The target is a RING-type domain-containing protein from Percomorphaceae.

Target sequence: PSSTPTKQEKCYNPHDPTLTFVDGEDDLDFLYEGFKSRRAKMSCGHAVTPTSLTNWCRRLLDQGRSRFVCGGSGCSAEWTFAEVCKMALLTPEEMEYFQKTMEFNAARQTLATKLCPGCGFAVTRENGSDLNVLCKVCTAVKGRLFEFCWQCLREWKGARPRKDRCENDDCSNPSLETQKKNACADITWYGYGVHVECPCTCLLTSCIAAPRQTSIPVWKKK

Starting minibinder sequence: SEEMIQTLKDDLDILKQYRGYSREQLEIIIDLLVEAKFHYESEGNEELLSLIDQIIDEVKEIAKEQ

This is the structural model for those sequences.
């Protein structure tokens, strides 16, 4: 008789001398799935199974993070990629996905911060669509408004606000990918009277208070 | 803010009373809690982060009952 292979839960080798096994809860099994593997300690002391750690780290990557932080209650320890690869028993395909996603997420975060051409200090753009960006340091030092162009990194010239170019000569839109705007500016954070900057808390309350619904909230389209 | 802290306290109270969430609903709730924790870590509000952890712990207890 033959059988079709199915995916099986990854489990630690109970004889692996490099692991510190523990009896007790899987600290990353938030939904109490009851994974079969023995629990082993991460460098922070929290106990995991390969599947719960894989799921946790994938969640962090899917949420845009590029670094792995423990999900244990009250823990802020950071794990290296090497530790995650070992302890989650990542397959080669999983390792490739994790590495590429970490790099993509880190690059995205770097693109939201640029160095002011007037003073060299880092500036984070609050409005993801306007190209005219205020440098508070330069404004304070000069005693007058100082803005620079997010696209060409020269002092702002021309009308403001503006989303496609400044009026410096060579400020051009080299490609559609360069011209794409951060979608966060288009999300109208649902009419709360005090804007809390994170829509997830409003959705959290909706999901907790509306227990009979399984639908995705309307703001989270695809 | 003080409004957010009260909102999370109210959410925790609801979770302690109502336990009939589906697994899919719990998955969505966990995802949102993790996003909120990540968002507020930079603000250093220890009470708010502690409440988020308490809500995560309560979700785990609800899942255990299923």
């Amino acid at each position: 008789p033959s059988s079709t292979p199915t995916k099986q839960e990854k489990c630690y080798n109970p004889h692996d001398p490099t692991l510190t096994f523990v009896d007790g809860e899987d600290d990353l099994d938030f939904l109490y799935e009851g994974f079969k593997s023995r629990r082993a300690k991460m460098s922070c002391g929290h106990a995991v199974t390969p599947t719960s750690l894989t799921n946790w780290c994938r969640r962090l990557l899917d949420q845009g993070r590029s670094r792995f932080v423990c999900g244990g209650s009250g823990c802020s320890a950071e794990w290296t990629f090497a530790e995650v690869c070992k302890m989650a028993l990542l397959t080669p395909e999983e390792m490739e996905y994790f590495q590429k996603t970490m790099e993509f997420n880190a690059a995205r975060q770097t693109l939201a911060t640029k160095l002011c051409p007037g003073c060299g200090f880092a500036v984070t753009r609050e409005n993801g669509s306007d190209l005219n960006v205020l440098c508070k340091v330069c404004t304070a030092v000069k005693g007058r408004l100082f803005e620079f162009c997010w696209q060409c990194l020269r002092e702002w010239k021309g009308a403001r606000p503006r989303k496609d170019r400044c009026e410096n000569d060579d400020c051009s839109n080299p490609s559609l990918e360069t011209q794409k705007k951060n979608a966060c500016a288009d999300i109208t954070w649902y009419g709360y009277g005090v804007h809390v900057e994170c829509p997830c808390t409003c959705l959290l309350t909706s999901c907790i208070a509306a227990p009979r619904q399984t639908s995705i909230p309307v703001w989270k389209k695809k | 803010s003080e409004e957010m802290i009260q909102t999370l306290k109210d959410d925790l109270d609801i979770l302690k009373q109502y336990r009939g969430y589906s697994r899919e609903q719990l998955e969505i709730i966990i995802d949102l809690l993790v996003e909120a924790k990540f968002h507020y870590e930079s603000e250093g509000n220890e009470e708010l982060l502690s409440l988020i952890d308490q809500i995560i712990d309560e979700v785990k207890e609800i899942a255990k009952e299923q």

All structures and binding effects described here are computed predictions, and none has been measured.

Is E3→R, at a first-helix position with no lasting target contact, likely to make the binder stickier? No, binding is likely unchanged. Arginine finds no steady partner either, which probably explains why reversing the charge matters so little. The starting design remains the parent, the best design so far.

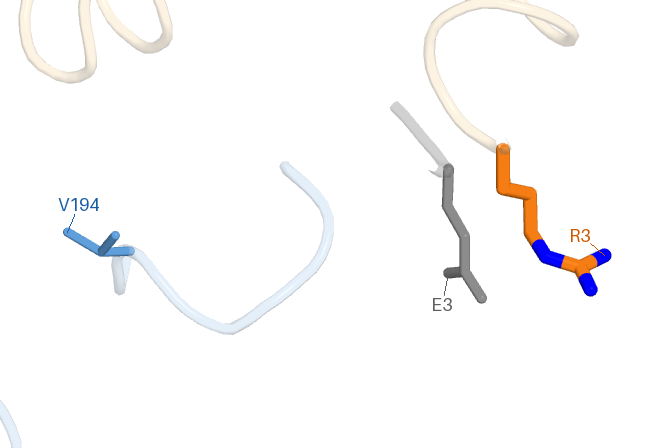
E3→R near target V194, with the old side chain gray, the new one orange and target residues blue. In every panel, a dashed line is a polar contact in that particular model; the description keeps to bonds found in a majority of the models.

The next mutant carries A63→L, where the third-helix alanine rests against target L31. What happens to binding? It is predicted to fall sharply, and the parent stays. No reliable bound structure emerges, so one can only infer that leucine is too bulky for this spot.

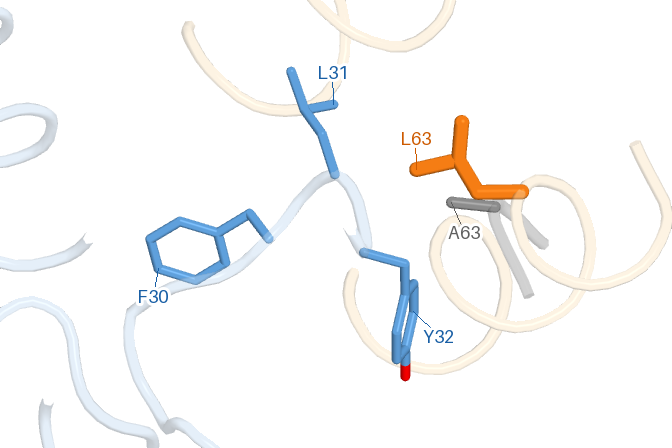
A63→L with target F30, L31 and Y32.

Does L32→H, replacing a second-helix leucine that lies against target L203 and L204, make a weaker binder? No, predicted binding is about the same, and the parent is kept. The binder shifts, placing histidine against target G191 and Y192, while its M4 and D11 lose target T201 and T205. The new contacts may offset those lost.

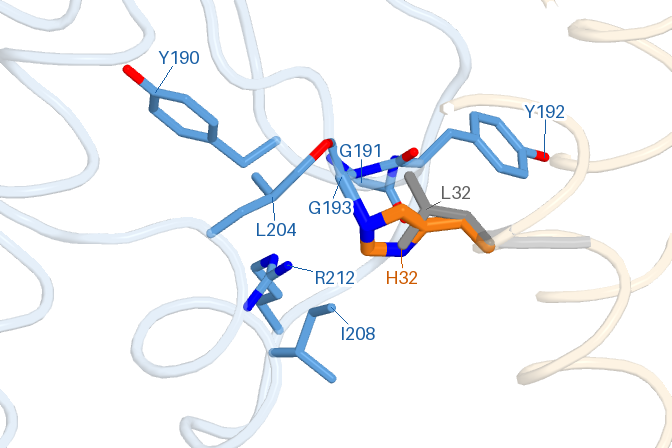
L32→H, with the old binder overlaid on the new pose, beside target Y190 to G193, L204, I208 and R212.

Would L32→F, putting a hydrophobic ring in place of that same leucine, disrupt binding? No, modelled binding looks undisturbed, and the parent stands. Phenylalanine makes no stable contact, the binder moves, and its M4 and D11 lose packing. The contacts do not explain this tolerance.

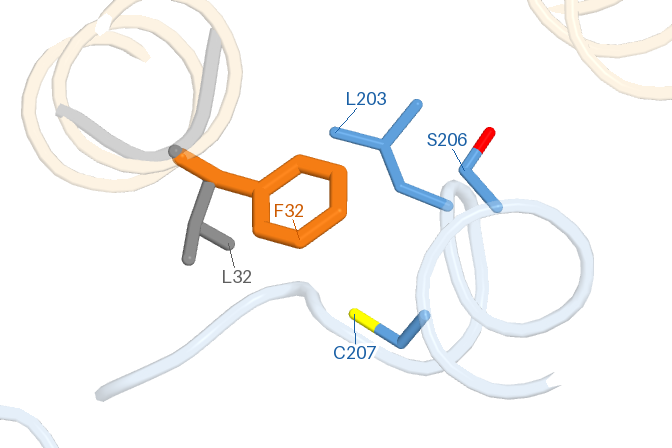
L32→F, with the old binder superimposed on the new pose, near target L203, S206 and C207.

Does E24→I, at a second-helix site with no persistent target contact, reduce affinity? No, computed affinity seems steady, so the parent is retained. Isoleucine also goes unpartnered. Binder E27 no longer sits near the like charge of target E33, and binder E35 leaves target Q63, with little apparent net effect.

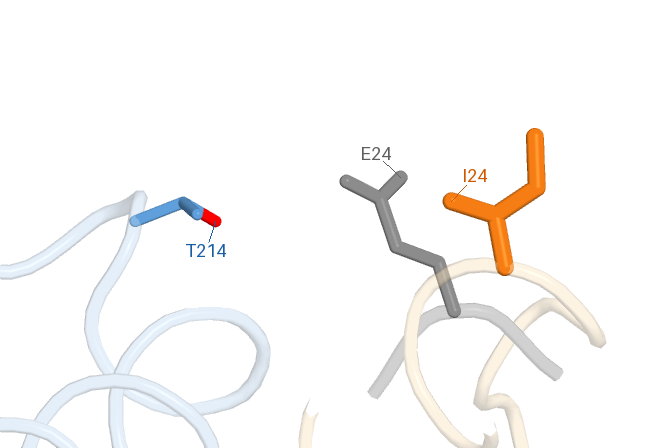
E24→I near target T214.

Is R23→I/L32→A/K64→E likely to make the binder stickier? Binder R23 hydrogen-bonds to the backbone of target L31 and forms a salt bridge with target E33. Binder L32 meets target L203 and L204, while binder K64 pairs with target E25 and leans on target Y32.

No, the mutant is likely far less sticky and is dropped. It has no dependable bound pose. Removing both salt bridges and putting an acid near target E25 could be costly, but no single replacement can be blamed.

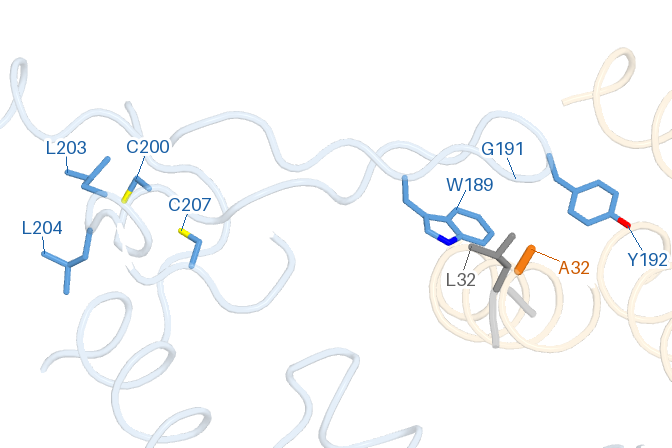
L32→A with target W189, G191, Y192, C200, L203, L204 and C207.

Suppose I56→M replaces the third-helix isoleucine touching target F30. What happens to binding? Predicted binding increases, and this mutant becomes the parent. Methionine keeps the F30 contact as the binder shifts. Binder I29 gains target L204 and binder K60 hydrogen-bonds to the backbone of target D29, although binder M4, I14 and L15 lose contacts. The flexible, unbranched side chain may allow a better fit around the ring.

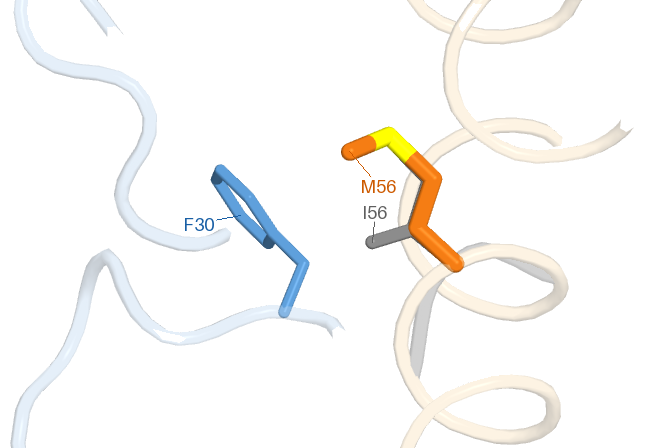
I56→M against target F30, with the old binder laid over the new pose.

Does I30→L, changing a second-helix residue that also touches target F30, make a weaker binder? No, a stronger one is predicted, and it becomes the parent, carrying M56 along. Leucine reaches target F30, L31 and R59. As the pose adjusts, binder M4 and I14 regain contacts, while binder I29 leaves target L204. Branching farther from the backbone probably spreads the same hydrophobic bulk over more target surface.

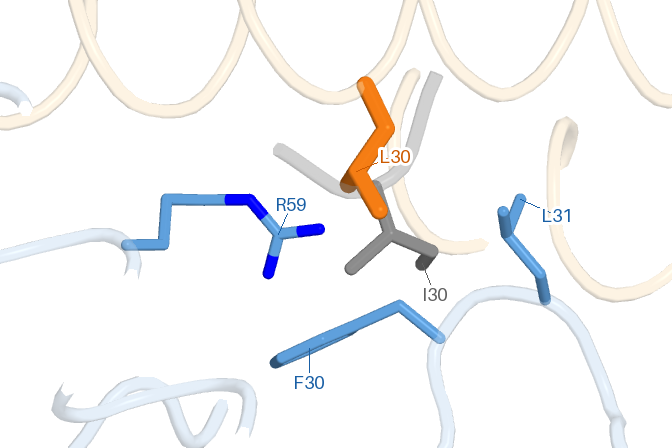
I30→L with target F30, L31 and R59.

Would F38→T disrupt binding, given that this second-helix ring nestles among target W56, L60, R65 and V69? Yes, modelled binding is severely disrupted, and the parent stays. Threonine only hydrogen-bonds to target R65, and the shifted binder loses the contact between its I14 and target A209. A small polar side chain apparently cannot replace a ring covering this largely nonpolar patch.

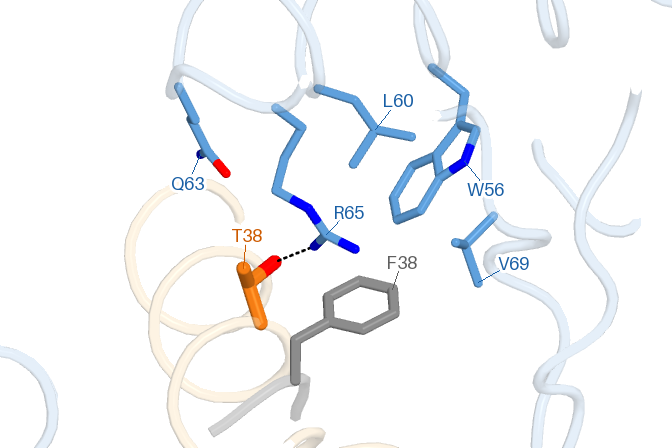
F38→T among target W56, L60, Q63, R65 and V69.

Does E35→A, trimming a second-helix glutamate that lies against target Q63 and C200, reduce affinity? No, predicted affinity seems steady, and the parent keeps E35. Alanine gives up that packing but hydrogen-bonds to target Q63 through its own backbone. The glutamate side chain seems to contribute little.

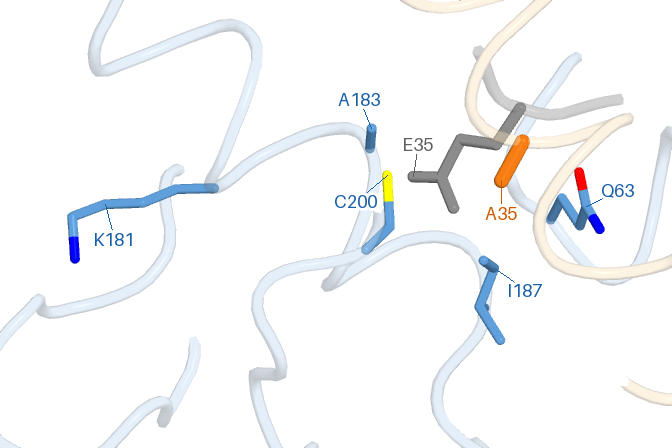
E35→A with target Q63, K181, A183, I187 and C200.

Is L26→N/E27→Y/I29→K, all in the second helix, likely to make the binder stickier? Binder L26 grazes target L31, binder E27 rests on that leucine near the like charge of target E33, and binder I29 contacts target C207 and I208.

No, it is likely less sticky, so the parent is kept. N26 still grazes target L31 and Y27 lies against it, while K29 hydrogen-bonds to target Y192. The binder shifts, and its M4 and D11 lose target T201 and T205. Trading hydrophobic packing for a charge at position 29 is a plausible cause, though it is not tested alone.

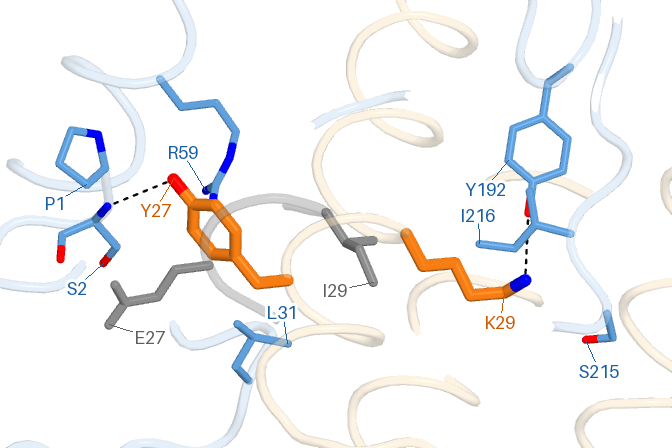
I29→K/E27→Y with target P1, S2, L31, R59, Y192, S215 and I216.

Now consider L32→W, where the parent's leucine touches target C200, L203 and L204. What happens to binding? Computed binding stays put, as does the parent. Tryptophan settles against target Y190 and Y192, and the shift costs binder M4 and D11 contacts. As with histidine and phenylalanine, the complex appears to accommodate a ring by rearranging, without net gain.

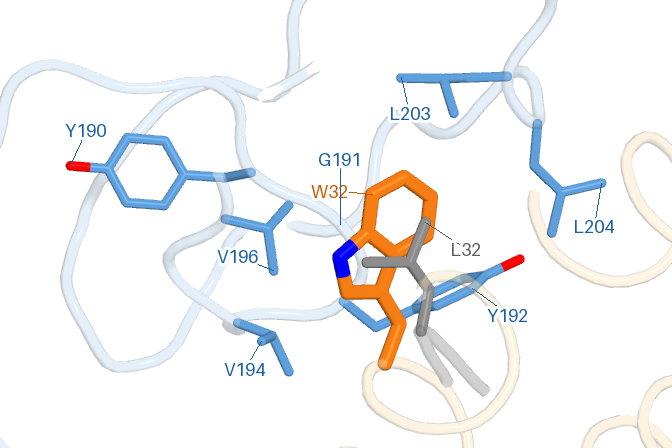
L32→W with target Y190, G191, Y192, V194, V196, L203 and L204.

Does Y18→Q/V34→M/D53→Q make a weaker binder? The binder's loop residue Y18 contacts target P211 and R212, and its second-helix V34 meets target W56 and R59. Its third-helix D53 touches target S73 and hydrogen-bonds to the backbone of target G74.

Yes, the mutant is predicted to be much weaker and is discarded. Q18 only brushes its former partners, M34 retains just target W56, and Q53 keeps target S73 without the hydrogen bond. Binder F38 trades target V69 for Q63, and binder I14 loses target A209. Each replacement sacrifices something, so the damage may be shared.

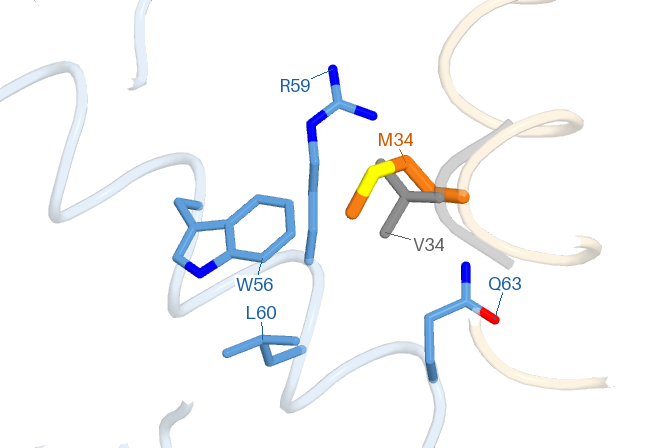
V34→M with target W56, R59, L60 and Q63.

Would R23→A/Q25→V/E35→Y, all in the second helix, disrupt binding? Binder R23 bonds to target E33 and the backbone of target L31, binder Q25 skims target P211, and binder E35 lies against target Q63 and C200.

No, it enhances predicted binding and becomes the parent. A23 has no steady contact, and V25 lightly touches target C207 and P211. Y35 holds target Q63 and C200, adds target I187, and hydrogen-bonds to Q63 through its own backbone. The ring's broader packing may drive the gain, but the replacements are not separated. The arginine's bonds are dispensable in this combination.

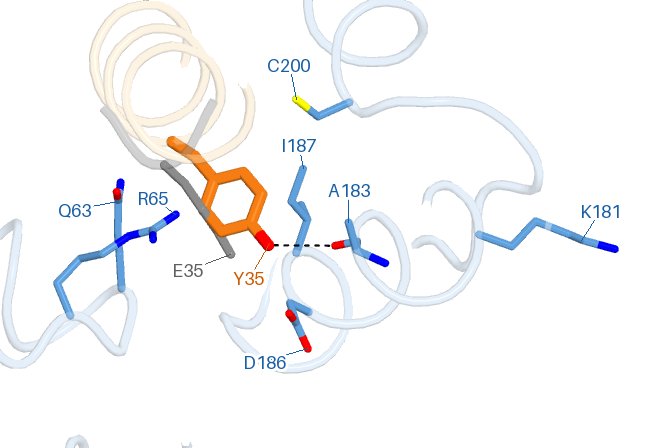
E35→Y with target Q63, R65, K181, A183, D186, I187 and C200.

Does Y21→F/Y35→A/K37→R reduce affinity? The binder's loop residue Y21 contacts target I208 and P211 and hydrogen-bonds to the I208 backbone. Binder Y35 covers target Q63, I187 and C200, and nearby K37 just reaches target G71 and G72.

Yes, computed affinity seems to drop steeply, and the parent stands. F21 has no lasting contact, and A35 keeps only the backbone bond to target Q63. R37 hydrogen-bonds to the backbone of target C70, G71, G72 and C75. The first helix shifts onto target Y192, while binder I29 loses target C207 and binder F38 loses target W56. The new bonds presumably cannot repay the lost aromatic packing, though individual effects are unresolved.

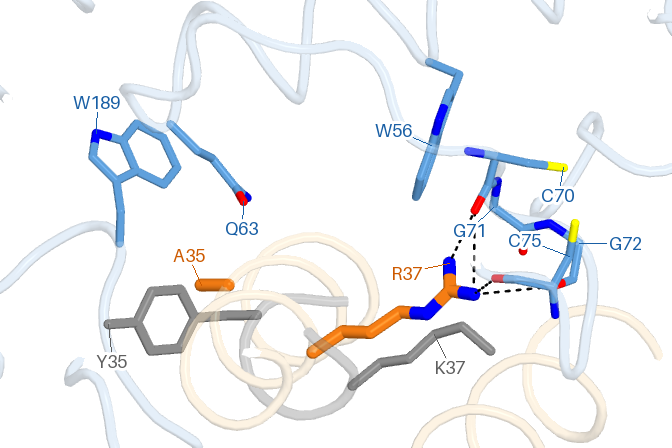
Y35→A/K37→R with target W56, Q63, C70, G71, G72, C75 and W189.

The best design overall carries R23→A/Q25→V/I30→L/E35→Y/I56→M. It is predicted to bind far better than the start, with a confidently modelled interface.

Final sequence: SEEMIQTLKDDLDILKQYRGYSAEVLEIILDLLVYAKFHYESEGNEELLSLIDQIMDEVKEIAKEQ

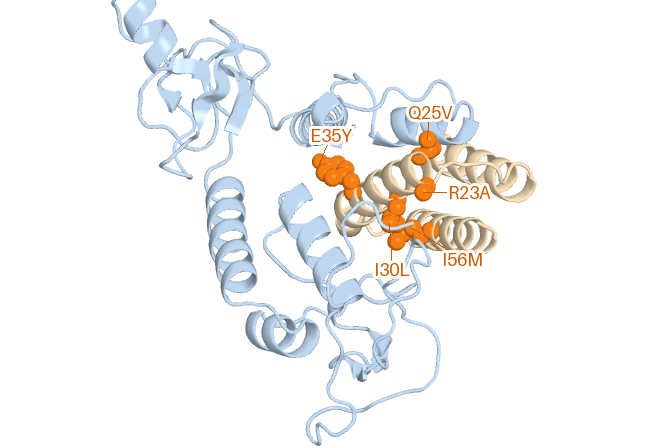
The final complex, with the target pale blue, the binder pale orange and changed side chains as orange spheres.

For this target, the predictions favor well-fitted hydrophobic side chains. The clearest single-replacement evidence supports binder L30 and M56 against target F30, an aromatic F38 over target W56, L60, R65 and V69, and a small residue at binder position 63 beside target L31.

Combined replacements give more tentative support to binder Y35 against target I187 and C200, binder V34 against target W56 and R59, and binder Y18, Y21 and I29 along target C207 to P211. In the final model, binder D31 pairs with target R59 and K220, binder K60 and K64 pair with target E25, and binder D53 bonds to the backbone of target G74.

Binder positions 3, 24 and 32 tolerate the single replacements tried, without predicted benefit. The predictions argue against leucine at 63 or a small polar residue at 38 and, less certainly, against lysine at 29, an acid at 64 or giving up the binder's interface tyrosines.